# Side-chain substitutions in a minibinder against phosphoglycolate phosphatase

Target, phosphoglycolate phosphatase from Faecalibaculum: MADLILFDLDGTLTDPEEGITNSVVHALQTYGIQEFPSRCRRFIGPPLGPELQAVYGVDPVESVLRFREYFEQKGIYENKLYPDTVSVLKALREAGKTLVVATSKPLVFAERILNHFGIRQYFDGVFGATLDESKVLKSEIIADALAAFETRPAIMVGDRLHDIQGAAENGIPSVGLLSGFGSRQELESAGADYIRTSLTDALDLLLTAPEPLRAPEDGLNRSRT

Starting binder, 63 residues: MKLDMPVLDTLDDFFAWFRREYARRRAEEGTPGPDEDPEAFRRVLYRYYARFWDALEARRAAQ

The predicted pose of the binder on its target:
Amino acid sequence: MADLILFDLDGTLTDPEEGITNSVVHALQTYGIQEFPSRCRRFIGPPLGPELQAVYGVDPVESVLRFREYFEQKGIYENKLYPDTVSVLKALREAGKTLVVATSKPLVFAERILNHFGIRQYFDGVFGATLDESKVLKSEIIADALAAFETRPAIMVGDRLHDIQGAAENGIPSVGLLSGFGSRQELESAGADYIRTSLTDALDLLLTAPEPLRAPEDGLNRSRT
Amino acid sequence: MKLDMPVLDTLDDFFAWFRREYARRRAEEGTPGPDEDPEAFRRVLYRYYARFWDALEARRAAQ
Repeated sequence: MADLILFDLDGTLTDPEEGITNSVVHALQTYGIQEFPSRCRRFIGPPLGPELQAVYGVDPVESVLRFREYFEQKGIYENKLYPDTVSVLKALREAGKTLVVATSKPLVFAERILNHFGIRQYFDGVFGATLDESKVLKSEIIADALAAFETRPAIMVGDRLHDIQGAAENGIPSVGLLSGFGSRQELESAGADYIRTSLTDALDLLLTAPEPLRAPEDGLNRSRT
Repeated sequence: MKLDMPVLDTLDDFFAWFRREYARRRAEEGTPGPDEDPEAFRRVLYRYYARFWDALEARRAAQ
């Protein structure tokens, strides 16, 4: 009866705004594009290359590699834990929950971040994107985690629509966190089964709730209130 | 496979070298351009980038 809890990393366990926005600014500068870090918050969560191409018209592969030039040396450590990350992870471990990370960030970077903050020990598994982005979609990454921990009730915790949609595509419920980078409207429109202000605010739900608000793959995207 | 990539110190050096290498492949081997076959372009780019990345990591470890 150990429920499986999947966590996004960026905007859920850690606040990477400084590092990611500085890395985007660096990448854009190599194309002669000037931008303020504060206008780059939209790039926290979605697959980076396609989003940069959509907004700025830059090459989606080259721009990611330019982003990584700054990110892998400096931006990866321009990061913070949310104040409640450790206490919530500890409480869930003490309750016997199985905890995994499911992130669209390359696995090699996700592992470095978890080790940097000393929180890797709380997770039974870490699932991330490939460095070449052949696997980068949240639905694929969640599917890998579910396959590794089969036959368990599972729930996805994240802060962006991609977390919510990835969970729905895998037939599991979702918790949308307002403490990250997605708005309430974004999370509601994506069909979040639960919306909470923080990891702390979600804790009682995660300790007790196994049941989805709706049947998986029902066709209509709706949330219960 | 003998991929004779030189020692490249920066990403700028890598892209300058890669641009020349990919142009050579197009001219001499008939390799499709990136607009014609973006998946093939991505695969070739990432093969060389993986070598560049590994070399960079090895130099860091040696400090």

The target site centres on a helical stretch where nonpolar Val61 and Leu65 lie among charged Glu62, Arg66, Arg68, Glu69 and Glu72. Nearby are Val108, Phe109 and Arg112, also helical, and a loop bearing Leu131, Asp132 and Glu133. The binder meets this surface with two helices.

All structures and binding changes here come from a model's predictions, not from measurement. Each mutant is made from, and compared with, the best design so far.

## 1. Y46L

Problem: What happens when leucine replaces Tyr46 in the binder's second helix?

Solution: Predicted affinity rises sharply, and Y46L is carried forward. Tyrosine rests against target Val61 and Asp132; leucine keeps both and adds target Glu133, which also forms a salt bridge with binder Arg42. The smaller side chain may let the target loop settle closer.

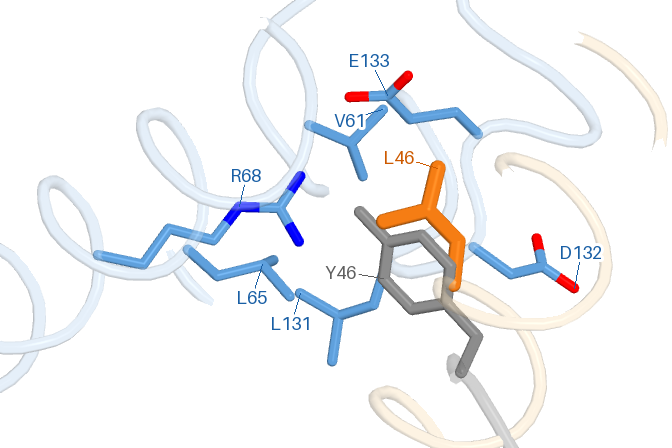
Y46L near target Val61, Asp132 and Glu133, with the old side chain gray, the new one orange and target residues blue. In every panel, a dashed line is a polar contact in that particular model; the description keeps to bonds found in a majority of the models.

## 2. R19Y

Problem: How does tyrosine compare with Arg19 in the binder's first helix?

Solution: The mutant scores about the same, so Arg19 stays. Arginine has no consistent partner at this stage, whereas tyrosine lies against target Glu62 and hydrogen-bonds to it. An added contact need not bring a predicted gain.

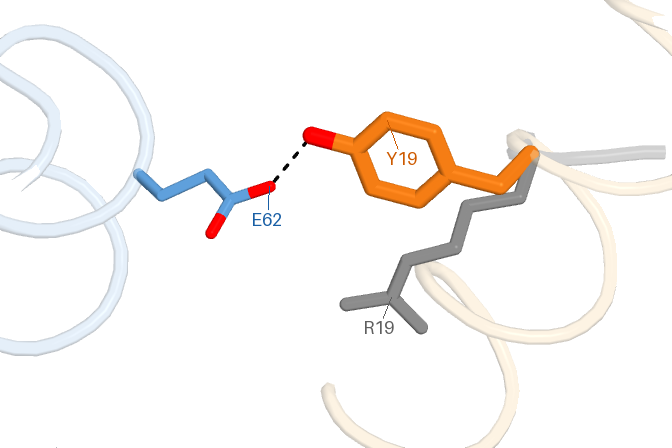
R19Y beside target Glu62.

## 3. L46V

Problem: Binder Leu46 becomes the shorter valine. What follows?

Solution: L46V underperforms in silico, and leucine remains. Valine still touches target Asp132 and Glu133 but loses Val61, while binder Arg42 moves from target Glu133 to Asp59 and Pro60. Leucine seems to fit between helix and loop better than either short valine or bulky tyrosine.

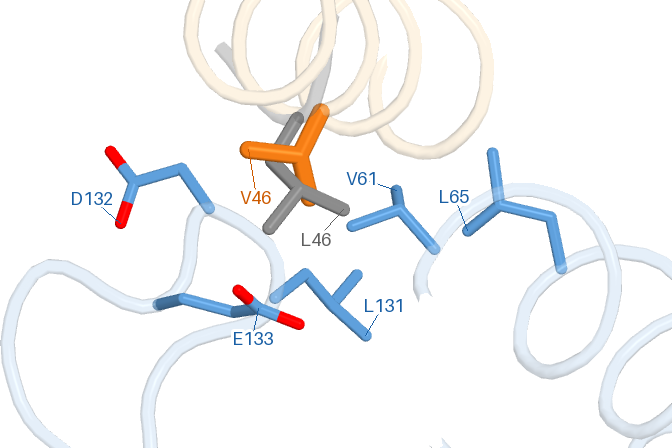
L46V with target Val61, Asp132 and Glu133.

## 4. E57W

Problem: What is the effect of tryptophan in place of Glu57, in the binder's second helix?

Solution: Predicted affinity falls steeply. Glutamate sits near the like charge of target Glu72, but also forms a salt bridge with target Arg112. Tryptophan merely leans on that arginine, and binder Leu45 loses target Val61. Any relief from repulsion is apparently outweighed by the lost charge pair or the added bulk.

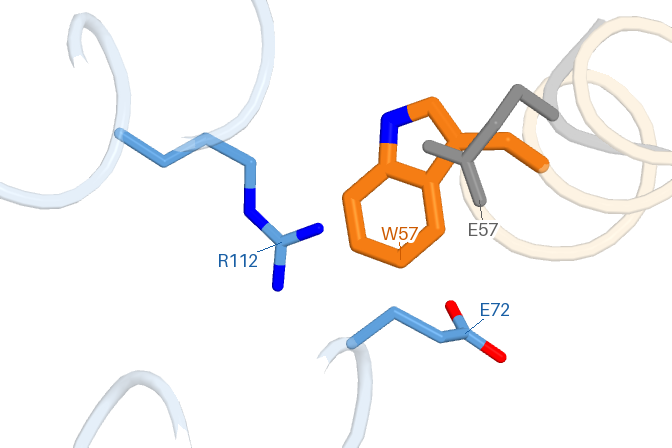
E57W with target Glu72 and Arg112.

## 5. L11E

Problem: How does the binder fare with glutamate for Leu11 in its first helix?

Solution: It scores far below the best design so far. Leucine nestles against target Leu65, Arg66 and Glu69. The mutant cannot be placed reliably on the target, so its contacts are unknown. Burying a negative charge beside a leucine and another glutamate is plausibly costly.

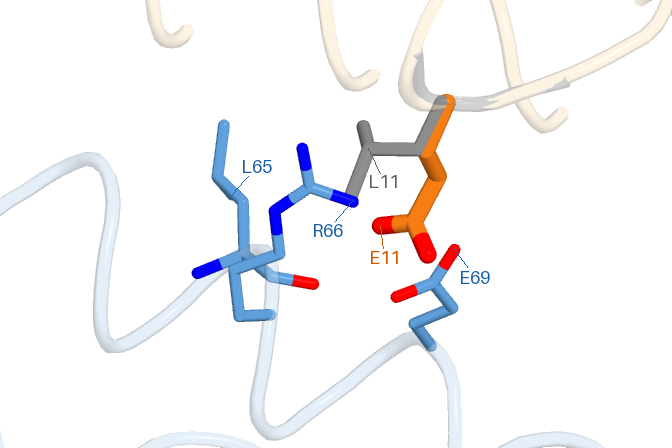
L11E laid onto the earlier design's pose, near target Leu65, Arg66 and Glu69.

## 6. D12S

Problem: Serine replaces the neighbouring binder residue, Asp12. What is the result?

Solution: D12S is a much poorer predicted binder. A salt bridge to target Arg66 becomes a hydrogen bond, and new packing between binder Trp53 and target Glu72 does not compensate. This suggests that the negative charge matters, beyond the ability to hydrogen-bond.

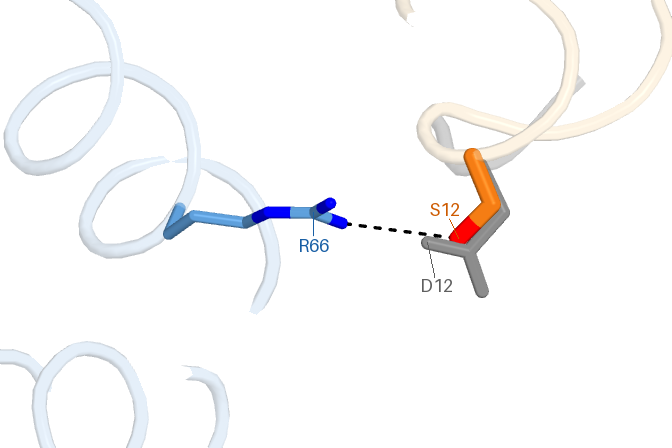
D12S beside target Arg66.

## 7. R26A

Problem: What does trimming Arg26 to alanine do in the binder's first helix?

Solution: The mutant outperforms the best design so far in silico, so R26A joins Y46L. Neither residue makes lasting contact with the target. Elsewhere, binder Arg42 trades target Glu133 for Asp59 and Pro60, and binder Leu45 loses its packing against target Val61. These shifts do not explain the gain, particularly as the same arginine switch accompanies L46V.

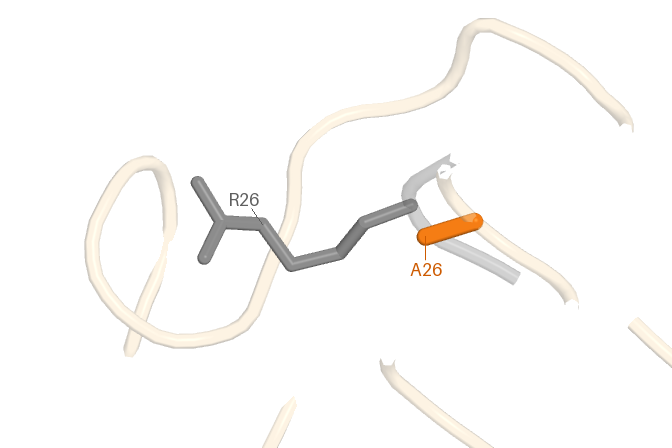
R26A, with no target residue close enough to draw.

## 8. L45V

Problem: How does valine serve in place of Leu45 in the binder's second helix?

Solution: Predicted affinity falls. Leucine only grazes target Val61 and Glu62, and valine grazes Val61 alone. Binder Arg42 returns to target Glu133, and binder Ala50 gains target Leu131. The contacts offer no clear cause, though valine's lower helix propensity may contribute.

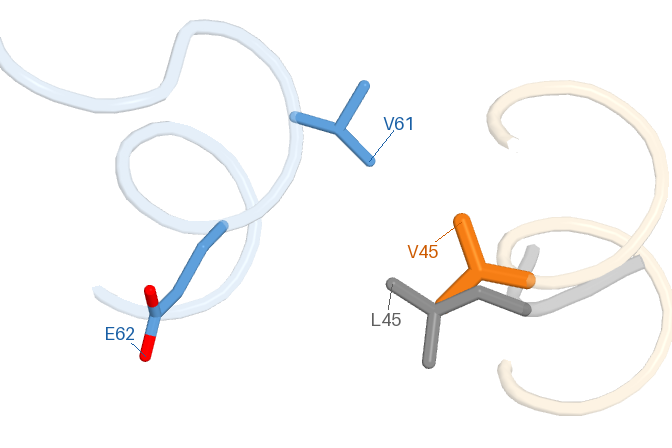
L45V near target Val61 and Glu62.

## 9. Y49W

Problem: Tyr49, in the binder's second helix, becomes tryptophan. How does the prediction respond?

Solution: Predicted affinity is essentially unchanged, and tyrosine stays. Both rings lie against target Leu65 and Arg68, and tryptophan also reaches Leu131. Binder Leu45 and Arg60 gain packing, while binder Leu11 loses target Leu65. A larger ring appears to fit without net benefit.

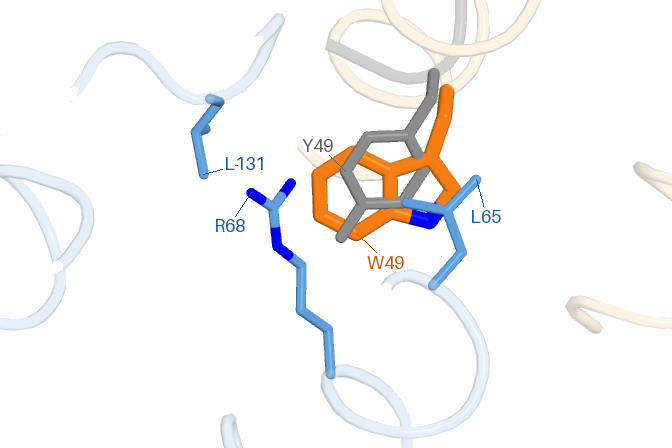
Y49W with target Leu65, Arg68 and Leu131.

## 10. R60Y

Problem: What happens when tyrosine replaces Arg60, near the binder's C-terminus?

Solution: R60Y underperforms by a wide margin in silico. Arginine forms a salt bridge with target Glu72, whereas tyrosine finds no stable partner. Although binder Trp53 gains packing against that glutamate, the loss suggests that a long, positive side chain suits position 60.

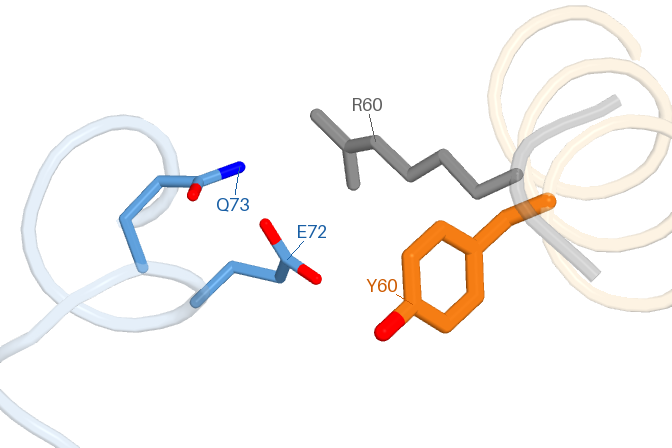
R60Y near target Glu72 and Gln73.

## 11. W53D

Problem: How does aspartate compare with Trp53 in the binder's second helix?

Solution: The mutant scores far below the best design so far. Tryptophan hydrogen-bonds to target Glu72 and covers Val108, Phe109, Arg112 and Leu131. Aspartate holds none of these, and binder Leu46 and Tyr49 lose target Glu133 and Arg68, respectively. A short acid probably leaves the largely nonpolar patch uncovered.

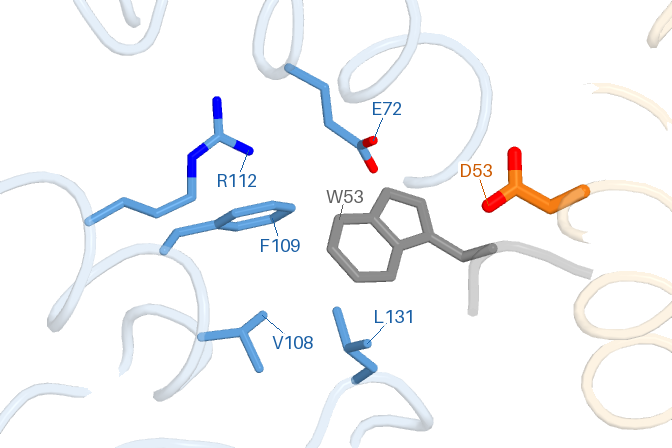
W53D with target Glu72, Val108, Phe109, Arg112 and Leu131.

## 12. Y49Q

Problem: What does glutamine do in place of binder Tyr49?

Solution: Predicted affinity falls a long way. Glutamine keeps target Leu65 and hydrogen-bonds to Arg68 and the Leu131 backbone. However, the ring's packing against Arg68 disappears, and binder Trp53 loses target Val108, Arg112 and Leu131. The new polar bonds seem to come at the expense of more valuable packing.

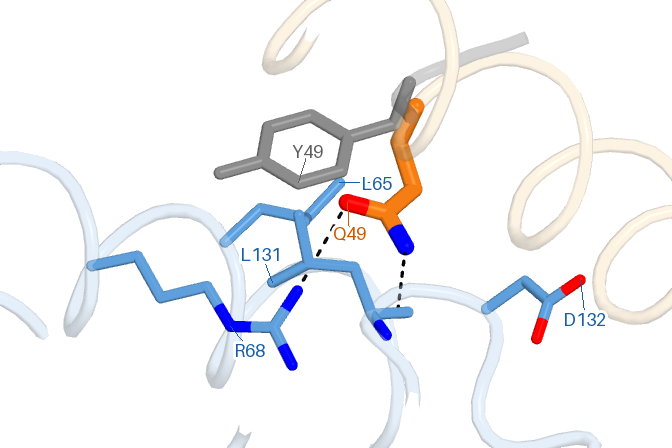
Y49Q with target Leu65, Arg68, Leu131 and Asp132.

## 13. F41I

Problem: Isoleucine replaces Phe41 in the binder's second helix. How does this mutant rank?

Solution: It is a poorer predicted binder. Phenylalanine only brushes target Glu62, and isoleucine has no persistent contact. Binder Leu45 gains target Leu65, while binder Trp53 loses target Arg112. The effect may be indirect, perhaps through the way the binder's helices sit together.

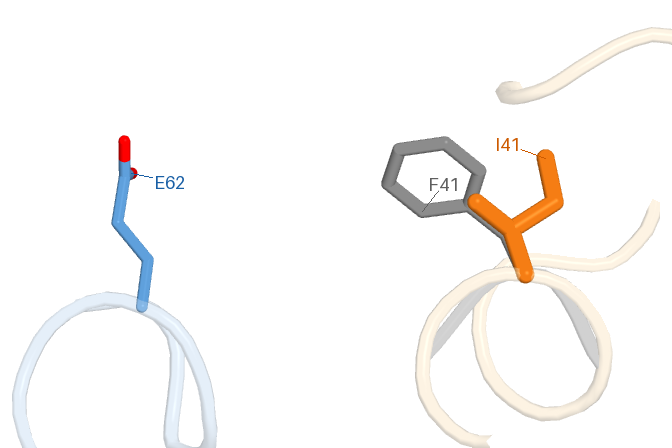
F41I near target Glu62.

## 14. W53Y

Problem: What follows when binder Trp53 becomes tyrosine?

Solution: The mutant scores above the best design so far, and W53Y is kept alongside Y46L and R26A. Tyrosine sits against target Glu72, Phe109 and Leu131, and the hydrogen bond moves from Glu72 to Arg112. Packing with target Val108 goes, as does binder Glu57's salt bridge to Arg112, while binder Leu45 gains target Leu65. Tyrosine may succeed by preserving aromatic cover while offering the arginine a hydroxyl.

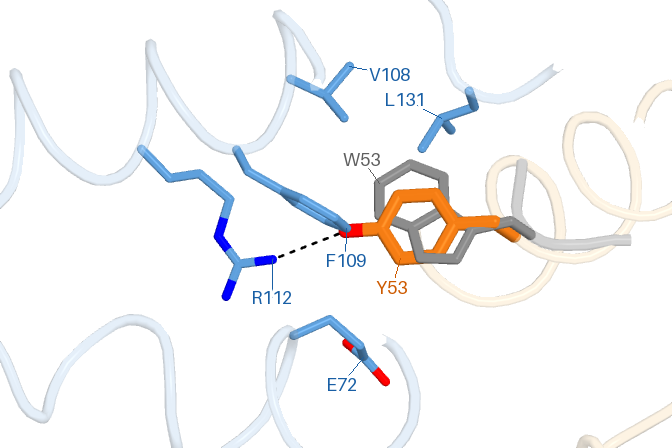
W53Y with target Glu72, Phe109, Arg112 and Leu131.

## 15. Y53M

Problem: How does methionine perform in place of the binder's new Tyr53?

Solution: Y53M is a far poorer predicted binder. Methionine retains only target Glu72, giving up Phe109, Leu131 and the hydrogen bond to Arg112. Hydrophobicity alone appears insufficient, perhaps because a flexible chain cannot mimic a flat ring with a polar edge.

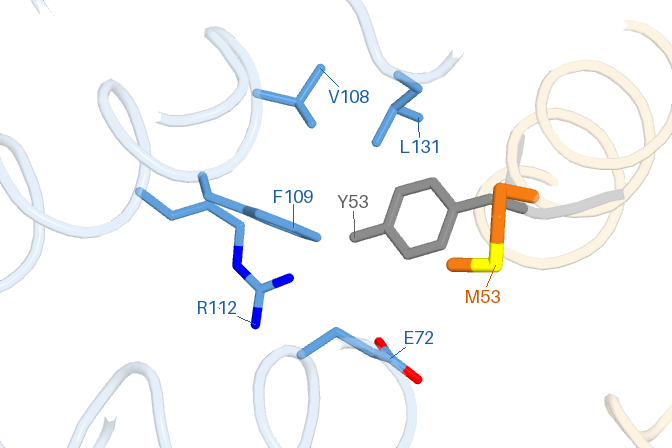
Y53M with target Glu72, Phe109, Arg112 and Leu131.

## 16. F15L

Problem: What is the effect of leucine for Phe15 in the binder's first helix?

Solution: The two designs score roughly level, so Phe15 stays. Its ring presses against target Glu62, Leu65 and Arg66, while leucine just skims the latter two. Binder Asp12 also comes near the like-charged target Glu69. The contacts do not explain why this substitution is tolerated.

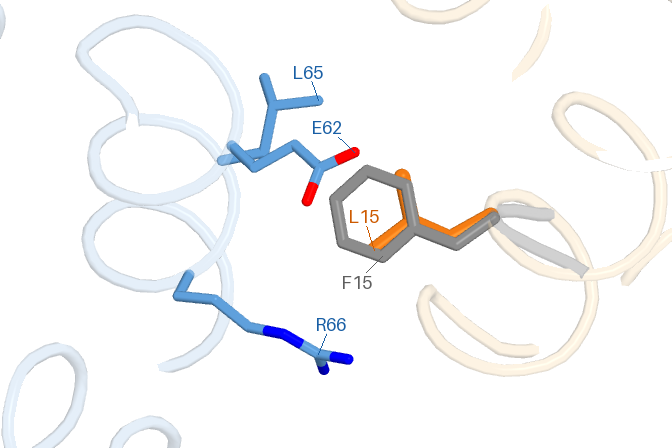
F15L with target Glu62, Leu65 and Arg66.

## 17. Y53N

Problem: Binder Tyr53 becomes asparagine. What is the outcome?

Solution: Predicted affinity falls heavily. Asparagine keeps none of tyrosine's contacts, and binder Leu45, Leu46 and Tyr49 lose target Leu65, Glu133 and Arg68, respectively. As with aspartate, a small polar residue here seems to loosen the neighbouring interface too.

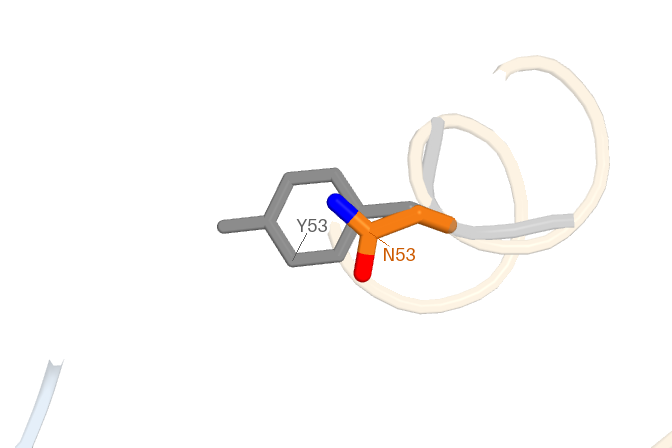
Y53N, with the old binder laid onto the new pose and no target residue close enough to draw.

## 18. Y49S

Problem: How does the design respond to serine in place of binder Tyr49?

Solution: Y49S underperforms in silico, and tyrosine is retained. Serine touches target Leu65 but no longer reaches Arg68, while binder Leu45 gains target Val61. Losing the ring probably accounts for the drop. It is milder than with glutamine, possibly because binder residue 53, now tyrosine, keeps its contacts.

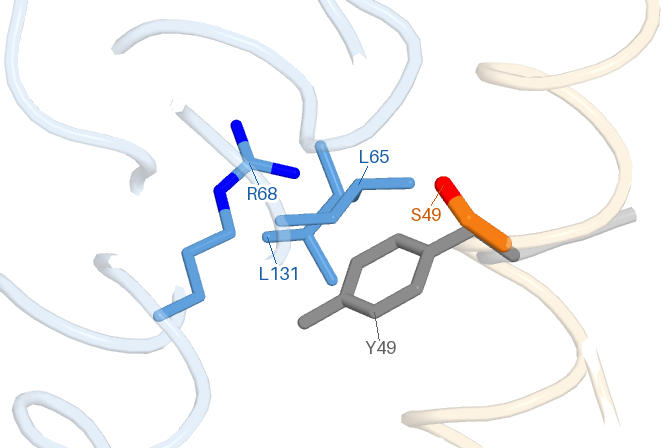
Y49S with target Leu65, Arg68 and Leu131.

## What this target wants from a binder

The best design overall carries Y46L, R26A and W53Y. It scores far above the start, and its interface is predicted with confidence.

Final binder: MKLDMPVLDTLDDFFAWFRREYARRAAEEGTPGPDEDPEAFRRVLLRYYARFYDALEARRAAQ

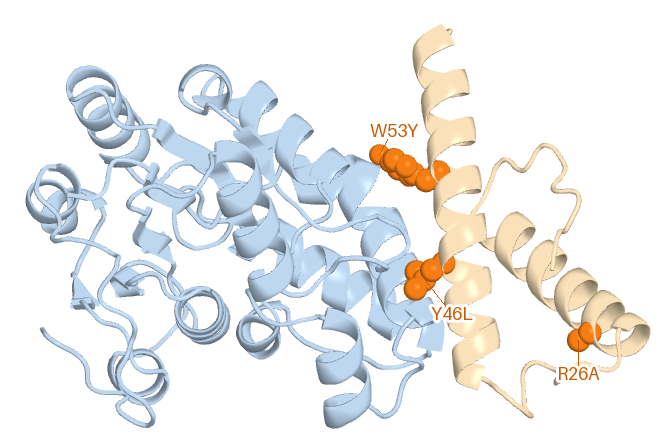
The final complex, with the target pale blue, the binder pale orange and the side chains changed by Y46L, R26A and W53Y as orange spheres.

The predictions favor a nonpolar and aromatic centre. Binder Leu11 covers target Leu65, and a medium-sized leucine at binder position 46 spans target Val61 and the Asp132–Glu133 loop. Binder position 49 prefers tyrosine or tryptophan against target Leu65 and Arg68. Binder position 53 favors a hydrogen-bonding ring over target Phe109 and Leu131, with tyrosine ahead of tryptophan.

Around this centre, they favor complementary charges: binder Asp12 against target Arg66, and binder Arg60 against target Glu72. Elsewhere on the binder, Glu57 does far better than tryptophan, and position 15 accepts phenylalanine or leucine. Ala26, Phe41 and Leu45 beat the alternatives tried, for reasons the contacts leave open.

The substitutions to avoid, on these predictions, put an acid at binder position 11, remove the rings at 49 or 53, shorten the leucines at 45 or 46 to valine, or neutralize 12 or 60. A new hydrogen bond is no dependable replacement for lost packing or a lost salt bridge.